Q: The target is a MIP18 family-like domain-containing protein, with this sequence: MISKKDVLGELSLVIDPELNINIVDLGLIYDILIDQKKKSVEIVMTLTSPGCPLAIVFDEWVPNAAKKAAGVGEARVNLVWEPVWNPDKISENGKEELGILQ

The starting antibody Fv is: VH: QVQLVQSGAEVKKPGSSVKVSCKASGYGAILLNAHWVRQAPGQGLEWIGYIIIGIDYIEYNQKFKDKATITADESTNTAYMELSSLRSEDTAVYYCARSILLALYWGQGTLVTVSS VL: DIQMTQSPSTLSASVGDRVTITCSASSSIWYAHWYQQKPGKAPKLLIYTTSYLASGVPARFSGSGSGTEFTLTISSLQPDDFATYYCHQRYSAPFTFGQGTKVEVK

Structure prediction before any mutation:
């Protein structure tokens, strides 16, 4: 059985090199849609700007990370722009990390 | 914790080139990106370009595309910017910066003076 | 290219004054960021994502705006606040700055 927690764990290892924080703590992951029968996941996520060159890169990196979670056979990115990302979406761990960097 | 330390001031003749370095240092420092910004004497800030290290993505402001060359050495946590065919109007302070979230965190700047 | 235009270019003010600096983007953007710079020093982050204060920035600084119009406000100017202020956009490369606003003693 695919677990949302396991998928999030693998995604937390993906660092946004433009922003210097992992994509889960940054709050870029809006939803994980699991199809247990097809053993597939869809990662609903956003970026902090629409012209970000990482859109293409994440189309490769995010599915590859998600497929490391137990039971995941296929993964894809669904890039969305609503709601617009804001700093309130940063996790408590991410806020603590930002404080360390300051 | 993480500091950007730039190479020292340079005095150059017209027609020559200069390479400015920008090293990330401090506990746990890893340089993932570097922006370059110039400030001519008494003037504002101009964005030159940036590199996203590890994916070899480099983007330049069109104004500087034929003037500046941005590179990085991931193994030494160092970004570089080379300015070619220097002219007196290239005299400026050149800053490197790294992005955390959408914010830039700046090195101390490198003064490049071009005079004969 | 998105141009960022600040107003005013120079502002004379006294300690205790309320100071407002505006930044106009040539097309709609999501957020503006604000930097303070003192002579001989690198710019320092004040406000990111329009209204979020950077760590250690005093509460007298605030930011607001949306679309094409953004403002930086200093509610009661202090001696440490005489500096040049720049707005900045990270919406689309080239990531441009406003031309700057110098806040100087009256």
């Amino acid at each position: 059985m695919i677990s949302k927690k396991d998928v999030l764990g693998e995604l937390s290892l993906v660092i946004d090199p433009e922003l210097n924080i992992n994509i889960v703590d940054l709050g870029l992951i809006y939803d994980i849609l699991i199809d247990q029968k097809k053993k597939s996941v869809e990662i609903v996520m956003t970026l902090t700007s629409p012209g970000c060159p990482l859109a293409i890169v994440f189309d490769e990196w995010v599915p590859n990370a998600a497929k490391k979670a137990a039971g995941v056979g296929e993964a894809r990115v669904n890039l969305v722009w609503e709601p617009v990302w804001n700093p309130d979406k940063i996790s408590e761990n991410g806020k603590e990390e930002l404080g360390i960097l300051q | 914790q993480v500091q950007l330390v730039q190479s020292g001031a340079e005095v150059k003749k017209p027609g020559s080139s200069v390479k400015v370095s920008c090293k990330a240092s401090g506990y746990g420092a890893i340089l993932l990106n570097a922006h370059w910004v110039r400030q001519a004497p008494g003037q504002g800030l101009e964005w030159i370009g940036y590199i996203i290290i590890g994916i070899d993505y480099i983007e330049y402001n069109q104004k500087f595309k034929d003037k500046a060359t941005i590179t990085a050495d991931e193994s030494t946590n160092t970004a570089y910017m080379e300015l070619s065919s220097l002219r007196s109007e290239d005299t400026a302070v050149y800053y490197c910066a790294r992005s955390i979230l959408l914010a830039l965190y700046w090195g101390q700047g490198t003064l490049v003076t071009v005079s004969s | 290219d998105i141009q960022m235009t600040q107003s005013p270019s120079t502002l004379s003010a006294s300690v205790g004054d309320r100071v407002t600096i505006t930044c106009s983007a040539s097309s709609s953007i999501w957020y503006a960021h604000w930097y303070q710079q003192k002579p001989g020093k690198a710019p320092k982050l004040l406000i990111y994502t329009t209204s979020y204060l950077a760590s250690g920035v005093p509460a007298r600084f605030s930011g607001s705006g949306s679309g094409t119009e953004f403002t930086l406000t200093i509610s009661s100017l202090q001696p440490d606040d005489f500096a040049t202020y720049y707005c900045h956009q990270r919406y689309s490369a080239p990531f441009t700055f406003g031309q700057g606003t110098k806040v100087e003693v009256k």

A: Every structure and binding outcome here is a prediction, with no measured affinity behind it.

Q: Numbering sequentially along each chain, with H: for heavy, L: for light and no prefix for the target, what does H:G28R do?

A: It is predicted to strengthen binding and becomes the incumbent. Neither glycine nor arginine makes steady target contact from this CDR-H1 position, so the effect may be indirect. Elsewhere, H:I52 gains packing on E18 and L:Y91 a backbone hydrogen bond with G51, while H:I55 leaves V57.

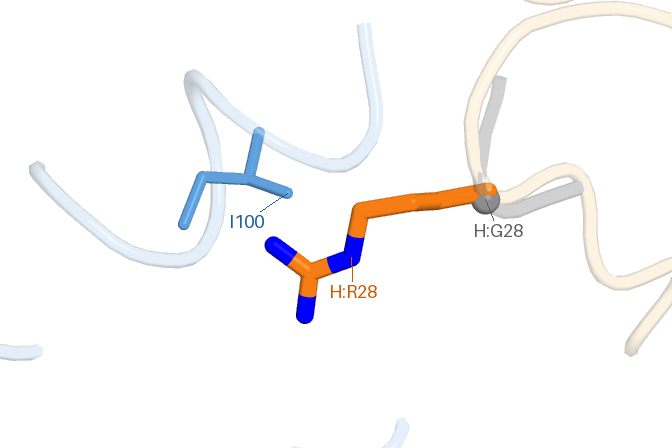
H:G28R near target I100, with the old binder overlaid on the new pose, the old side chain gray, the new orange and the target blue. The close-ups each come from a single predicted structure, whose polar contacts are dashed; the description keeps to bonds found in a majority of the models.

Q: What about H:I30K, in the same loop?

A: This substitution is predicted to bind worse and is dropped. Neither residue holds a lasting contact with the target. H:I55 regains V57 and L:Y91 loses its bond to G51, but these distant shifts offer no clear explanation.

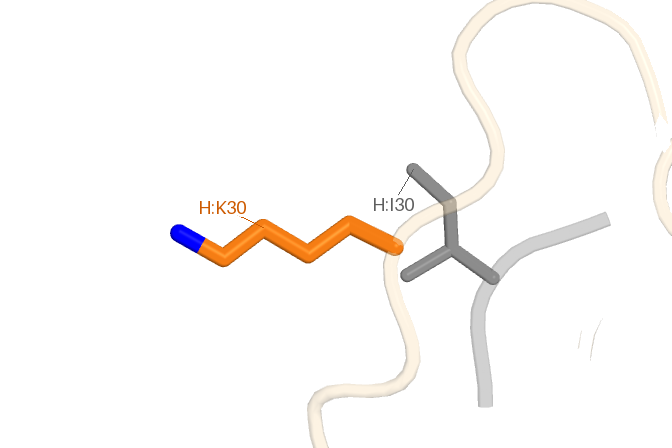
H:I30K, with no target residue near enough to draw.

Q: How does H:Y50L + H:I55K + L:Y91V fare?

A: It is predicted to weaken binding greatly, and no reliable pose emerges. In the incumbent, H:Y50 grazes E18 and P53, H:I55 packs against P17 and W61, and L:Y91 rests on P50 while bonding to G51. A charged lysine may suit that nonpolar patch poorly, but the three effects cannot be separated.

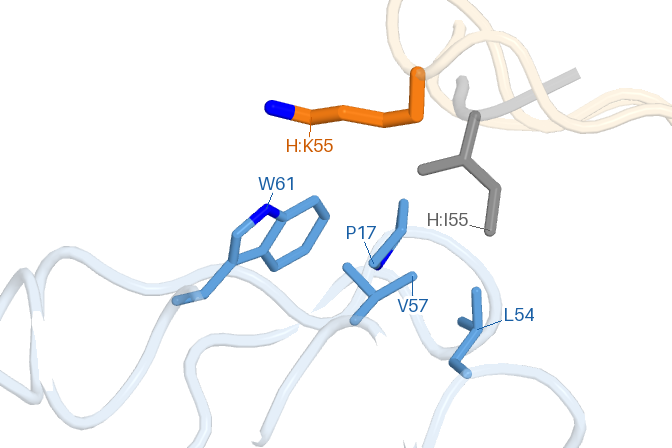
H:I55K with target P17, L54, V57 and W61.

Q: And H:I100N + L:W30Y + L:Y31Q?

A: Predicted binding is weaker. In CDR-H3, asparagine trades packing on target L101 and Q102 for a hydrogen bond to the L98 backbone. In CDR-L1, L:W30 covers T48, S49, P50, W81 and V84, whereas tyrosine reaches only P50 and V84. Glutamine gives up the packing of L:Y31 on V84 and its bond to the W85 backbone. Reduced surface coverage is a plausible shared cause.

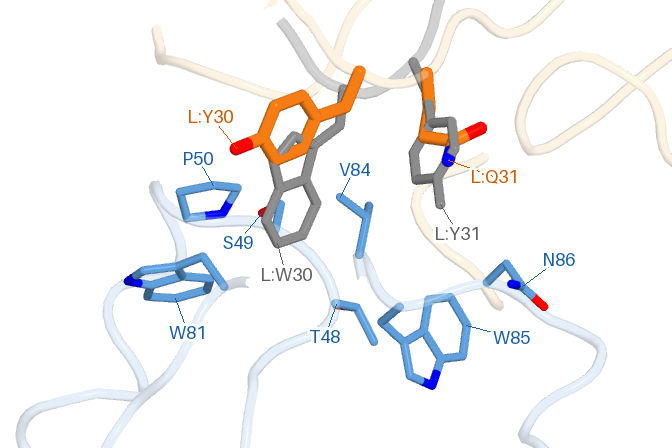
L:W30Y and L:Y31Q with target T48, S49, P50, W81, V84, W85 and N86.

Q: What happens with H:S99A + L:Y31R + L:Y91W?

A: The design is predicted to bind much worse. Alanine, like serine, only brushes E18 and L19. Arginine bonds to the T48 and W85 backbones but loses the V84 packing, and tryptophan lies on S49 and P50 without the G51 bond. The unchanged L:W30 loses T48, S49 and P50, suggesting that its new neighbors displace it.

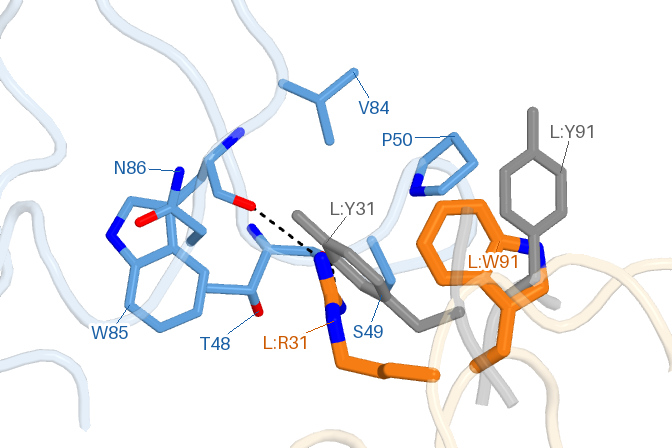
L:Y31R and L:Y91W with target T48, S49, P50, V84, W85 and N86.

Q: What does H:R28V do?

A: It is predicted to weaken binding sharply, so arginine stays. Valine has no steady target contact either. H:L32 picks up P17, and H:I55 moves from P17 to V57. Arginine outranks both glycine and valine, though the contacts do not show why.

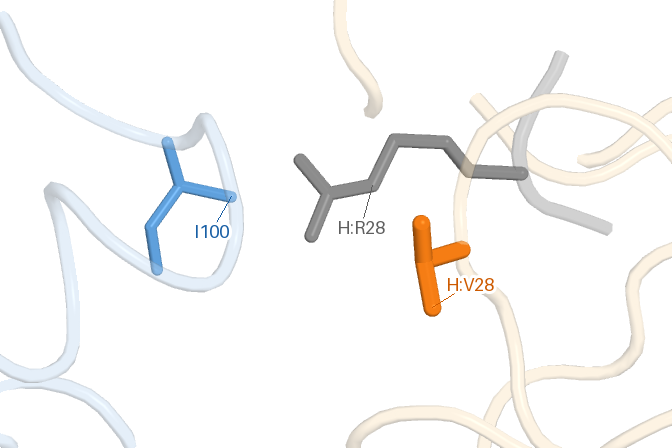
H:R28V near target I100.

Q: How about H:L101Y, in CDR-H3?

A: Much weaker binding is predicted. Leucine nestles among L19, W85, I90 and L98. Tyrosine adds L26, P87 and a backbone hydrogen bond with L19, but loses I90, while L:Y91 loses its G51 bond. This hydrophobic pocket seems to fit leucine better than a larger, polar-tipped ring, even one that touches more residues.

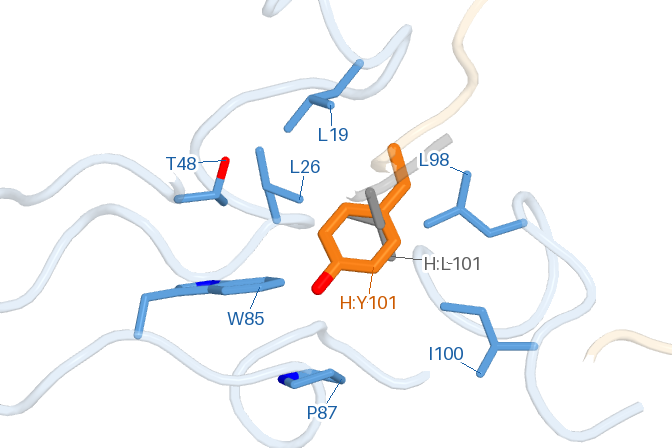
H:L101Y with target L19, L26, T48, W85, P87, L98 and I100.

Q: And next door, H:I100P?

A: That is predicted to bind worse. Isoleucine packs on target L101 and Q102, while proline merely skims L19, L98 and Q102. Lost nonpolar packing is a likely reason, and proline may also constrain the loop.

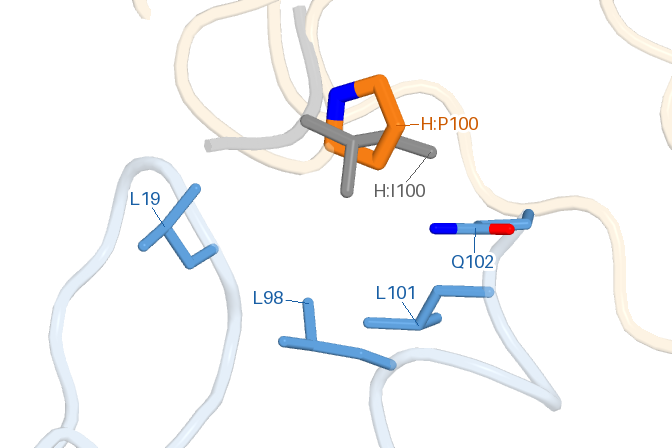
H:I100P with target L19, L98, L101 and Q102.

Q: What comes of H:N33R?

A: Predicted binding weakens severely, with no dependable pose. The CDR-H1 asparagine packs against E18 and hydrogen-bonds to its backbone. Arginine might look like a partner for glutamate, but it is probably too large for this close approach.

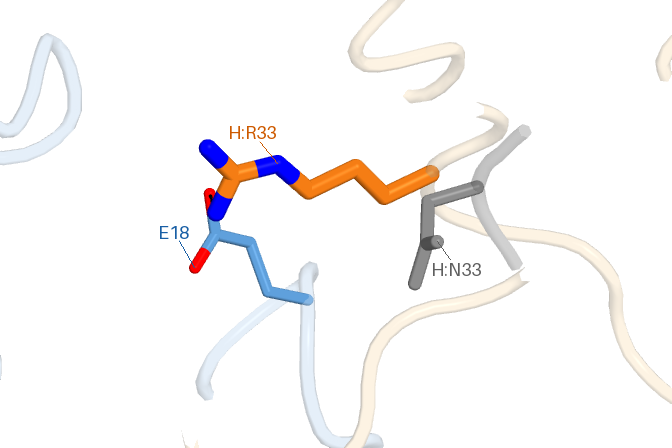
H:N33R with target E18.

Q: What about H:D56G, in CDR-H2?

A: It is predicted to bind better and joins H:G28R in the incumbent. Neither residue steadily touches the target, and the only contact change is the loss of the L:Y91 bond to G51. Glycine might ease the turn beside H:I55, but the contacts leave the gain unexplained.

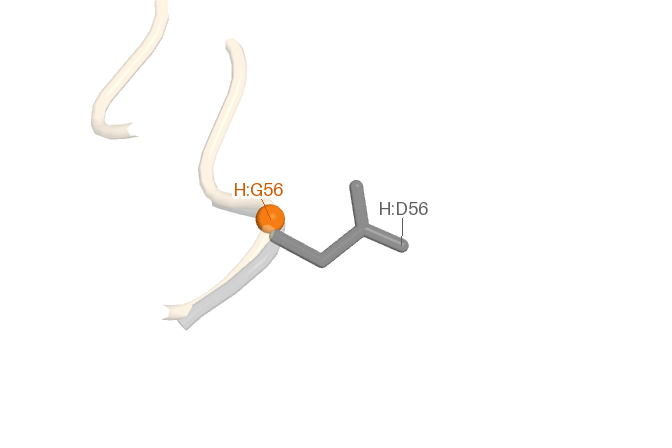
H:D56G, with no target residue within drawing range.

Q: How does H:N33H do?

A: It is predicted to bind far worse. Histidine keeps the bond to the E18 backbone and packs on that residue. However, H:L32 loses L19, H:I52 loses E18 and H:I55 loses P17, despite gains at V57 and G51. As with arginine, extra bulk may disturb the fit against this target loop.

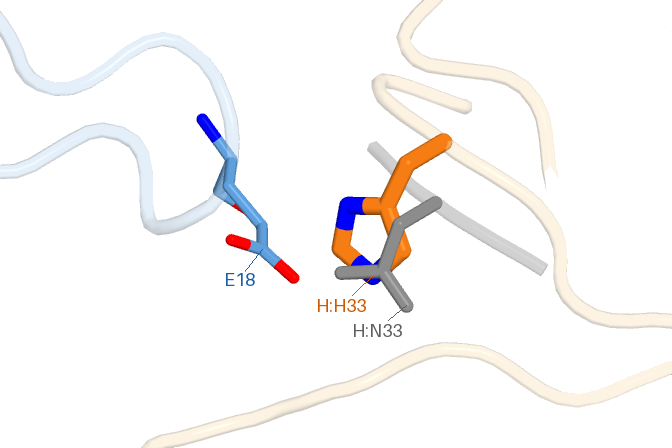
H:N33H with target E18.

Q: What follows from H:L32Q + L:Y52H + L:Y91R?

A: Together they are predicted to weaken binding greatly, leaving no trustworthy pose. In the incumbent, H:L32 packs along E18, L19 and N20, and L:Y91 on P50. L:Y52, in CDR-L2, lies against P87 and D88 and hydrogen-bonds to D88. More polar replacements may spoil this packing, though no single one can be blamed.

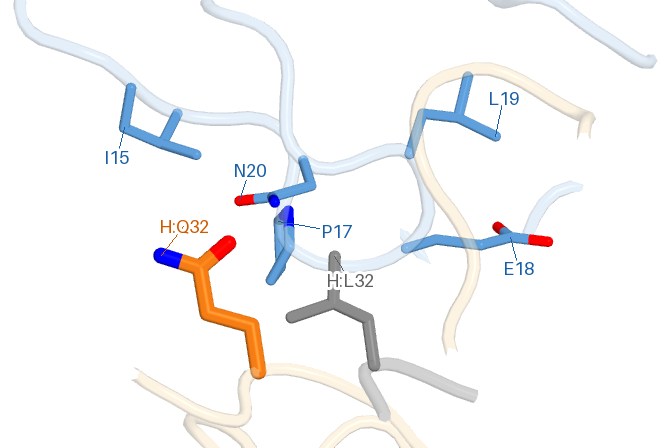
H:L32Q with target I15, P17, E18, L19 and N20.

Q: And H:I100N + H:L101M + L:Y48F?

A: This step is predicted to bind worse. Asparagine again bonds to the L98 backbone, replacing isoleucine's packing, here on L19. Methionine makes only glancing contact with L19 and L98, where leucine packs on W85, I90 and L98. The framework phenylalanine keeps tyrosine's contact with P87, so the CDR-H3 changes are the likelier cause.

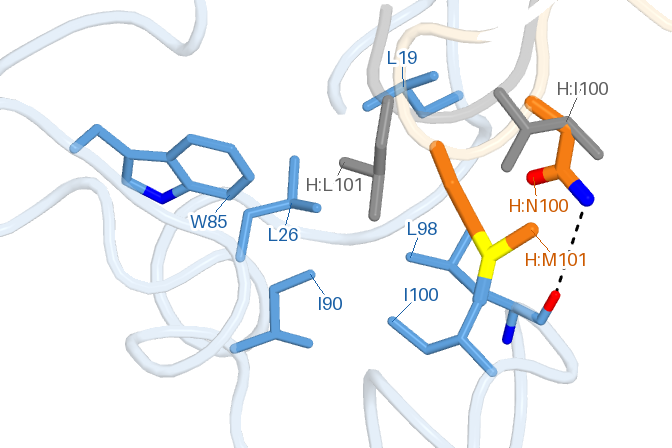
H:L101M and H:I100N with target L19, L26, W85, I90, L98 and I100.

Q: What does H:L32P + L:W30S + L:Y31F give?

A: Weaker binding is predicted. Proline keeps only N20 of leucine's three partners, and serine just grazes P50 and V84 in place of tryptophan's broad coverage. Phenylalanine packs on V84 and W85 but lacks the hydroxyl to bond to the W85 backbone. Any of these losses could contribute.

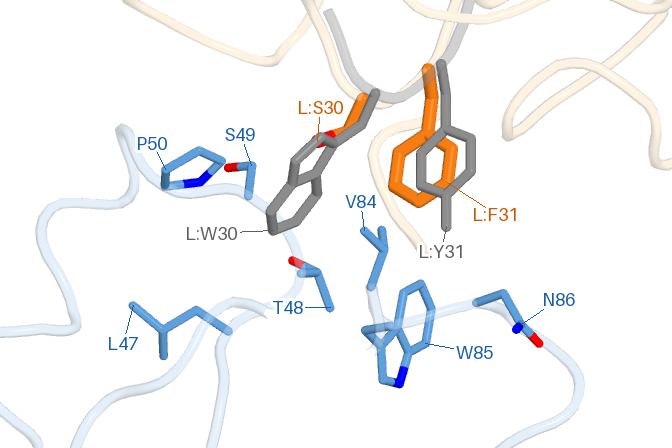
L:W30S and L:Y31F with target L47, T48, S49, P50, V84, W85 and N86.

Q: How about H:L102D + L:S51N + L:A54G?

A: The combination is predicted to strengthen binding, and all three enter the incumbent. Aspartate, like leucine, sits at the fringe of T48 and S49, and neither CDR-L2 position makes steady contact before or after. H:Y50 and H:I52 gain packing on P53 and L:Y91 regains its G51 bond, while L:W30 loses T48. The Fv may settle more favorably, but no one substitution can take the credit.

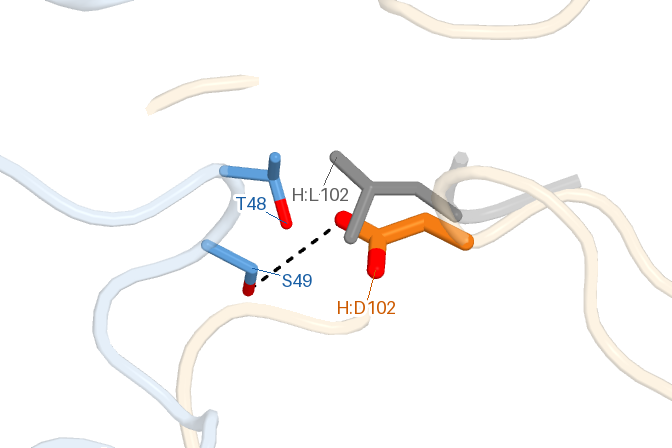
H:L102D with target T48 and S49.

Q: And H:I100D + H:L101H + L:S92E?

A: It is predicted to bind much worse. Aspartate loses isoleucine's packing on target L101 and Q102, and histidine keeps L98 but loses W85 and I90. Glutamate in CDR-L3 drops serine's faint contact with G51, and H:V2 loses a backbone bond with Q102. Polar side chains probably suit the hydrophobic surface under CDR-H3 poorly.

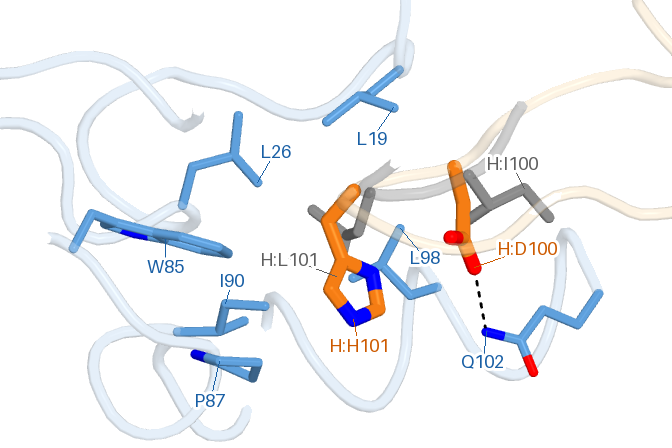
H:L101H and H:I100D with target L19, L26, W85, P87, I90, L98 and Q102.

Q: Which design comes out best overall?

A: The one carrying H:G28R + H:D56G + H:L102D + L:S51N + L:A54G. It has a confidently modelled interface and is predicted to bind much better than the start. Its sequence is: VH: QVQLVQSGAEVKKPGSSVKVSCKASGYRAILLNAHWVRQAPGQGLEWIGYIIIGIGYIEYNQKFKDKATITADESTNTAYMELSSLRSEDTAVYYCARSILDALYWGQGTLVTVSS VL: DIQMTQSPSTLSASVGDRVTITCSASSSIWYAHWYQQKPGKAPKLLIYTTNYLGSGVPARFSGSGSGTEFTLTISSLQPDDFATYYCHQRYSAPFTFGQGTKVEVK

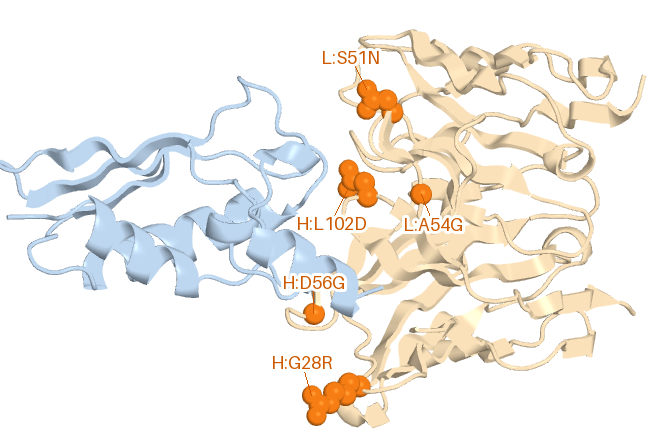
The whole final complex, with the target pale blue, the binder pale orange and side chains that differ from the start as orange spheres.

Q: What does this target want from a binder?

A: The predictions favor branched nonpolar side chains in CDR-H3: H:L101 in the pocket of W85, I90 and L98, and H:I100 against target L101 and Q102. At the loop from P17 to N20, they favor a compact hydrogen-bonding residue, H:N33, alongside nonpolar H:L32, H:I52 and H:I55.

Aromatics carry much of the rest: H:Y50 and H:Y57 on P53, L:W30 across P50, W81 and V84, and L:Y91 on P50. L:Y31 and L:Y52 add hydrogen bonds to the W85 backbone and D88. Where these aromatics are replaced, other substitutions always accompany them, so their individual importance is less certain.

The predictions argue against bulk at H:33, polar residues or proline at H:100, replacing H:L101 and shrinking L:W30. The modelled gains all come from positions with little or no target contact, which favors preserving the packed core and varying its surroundings, though H:I30K and H:R28V show that these are sensitive too.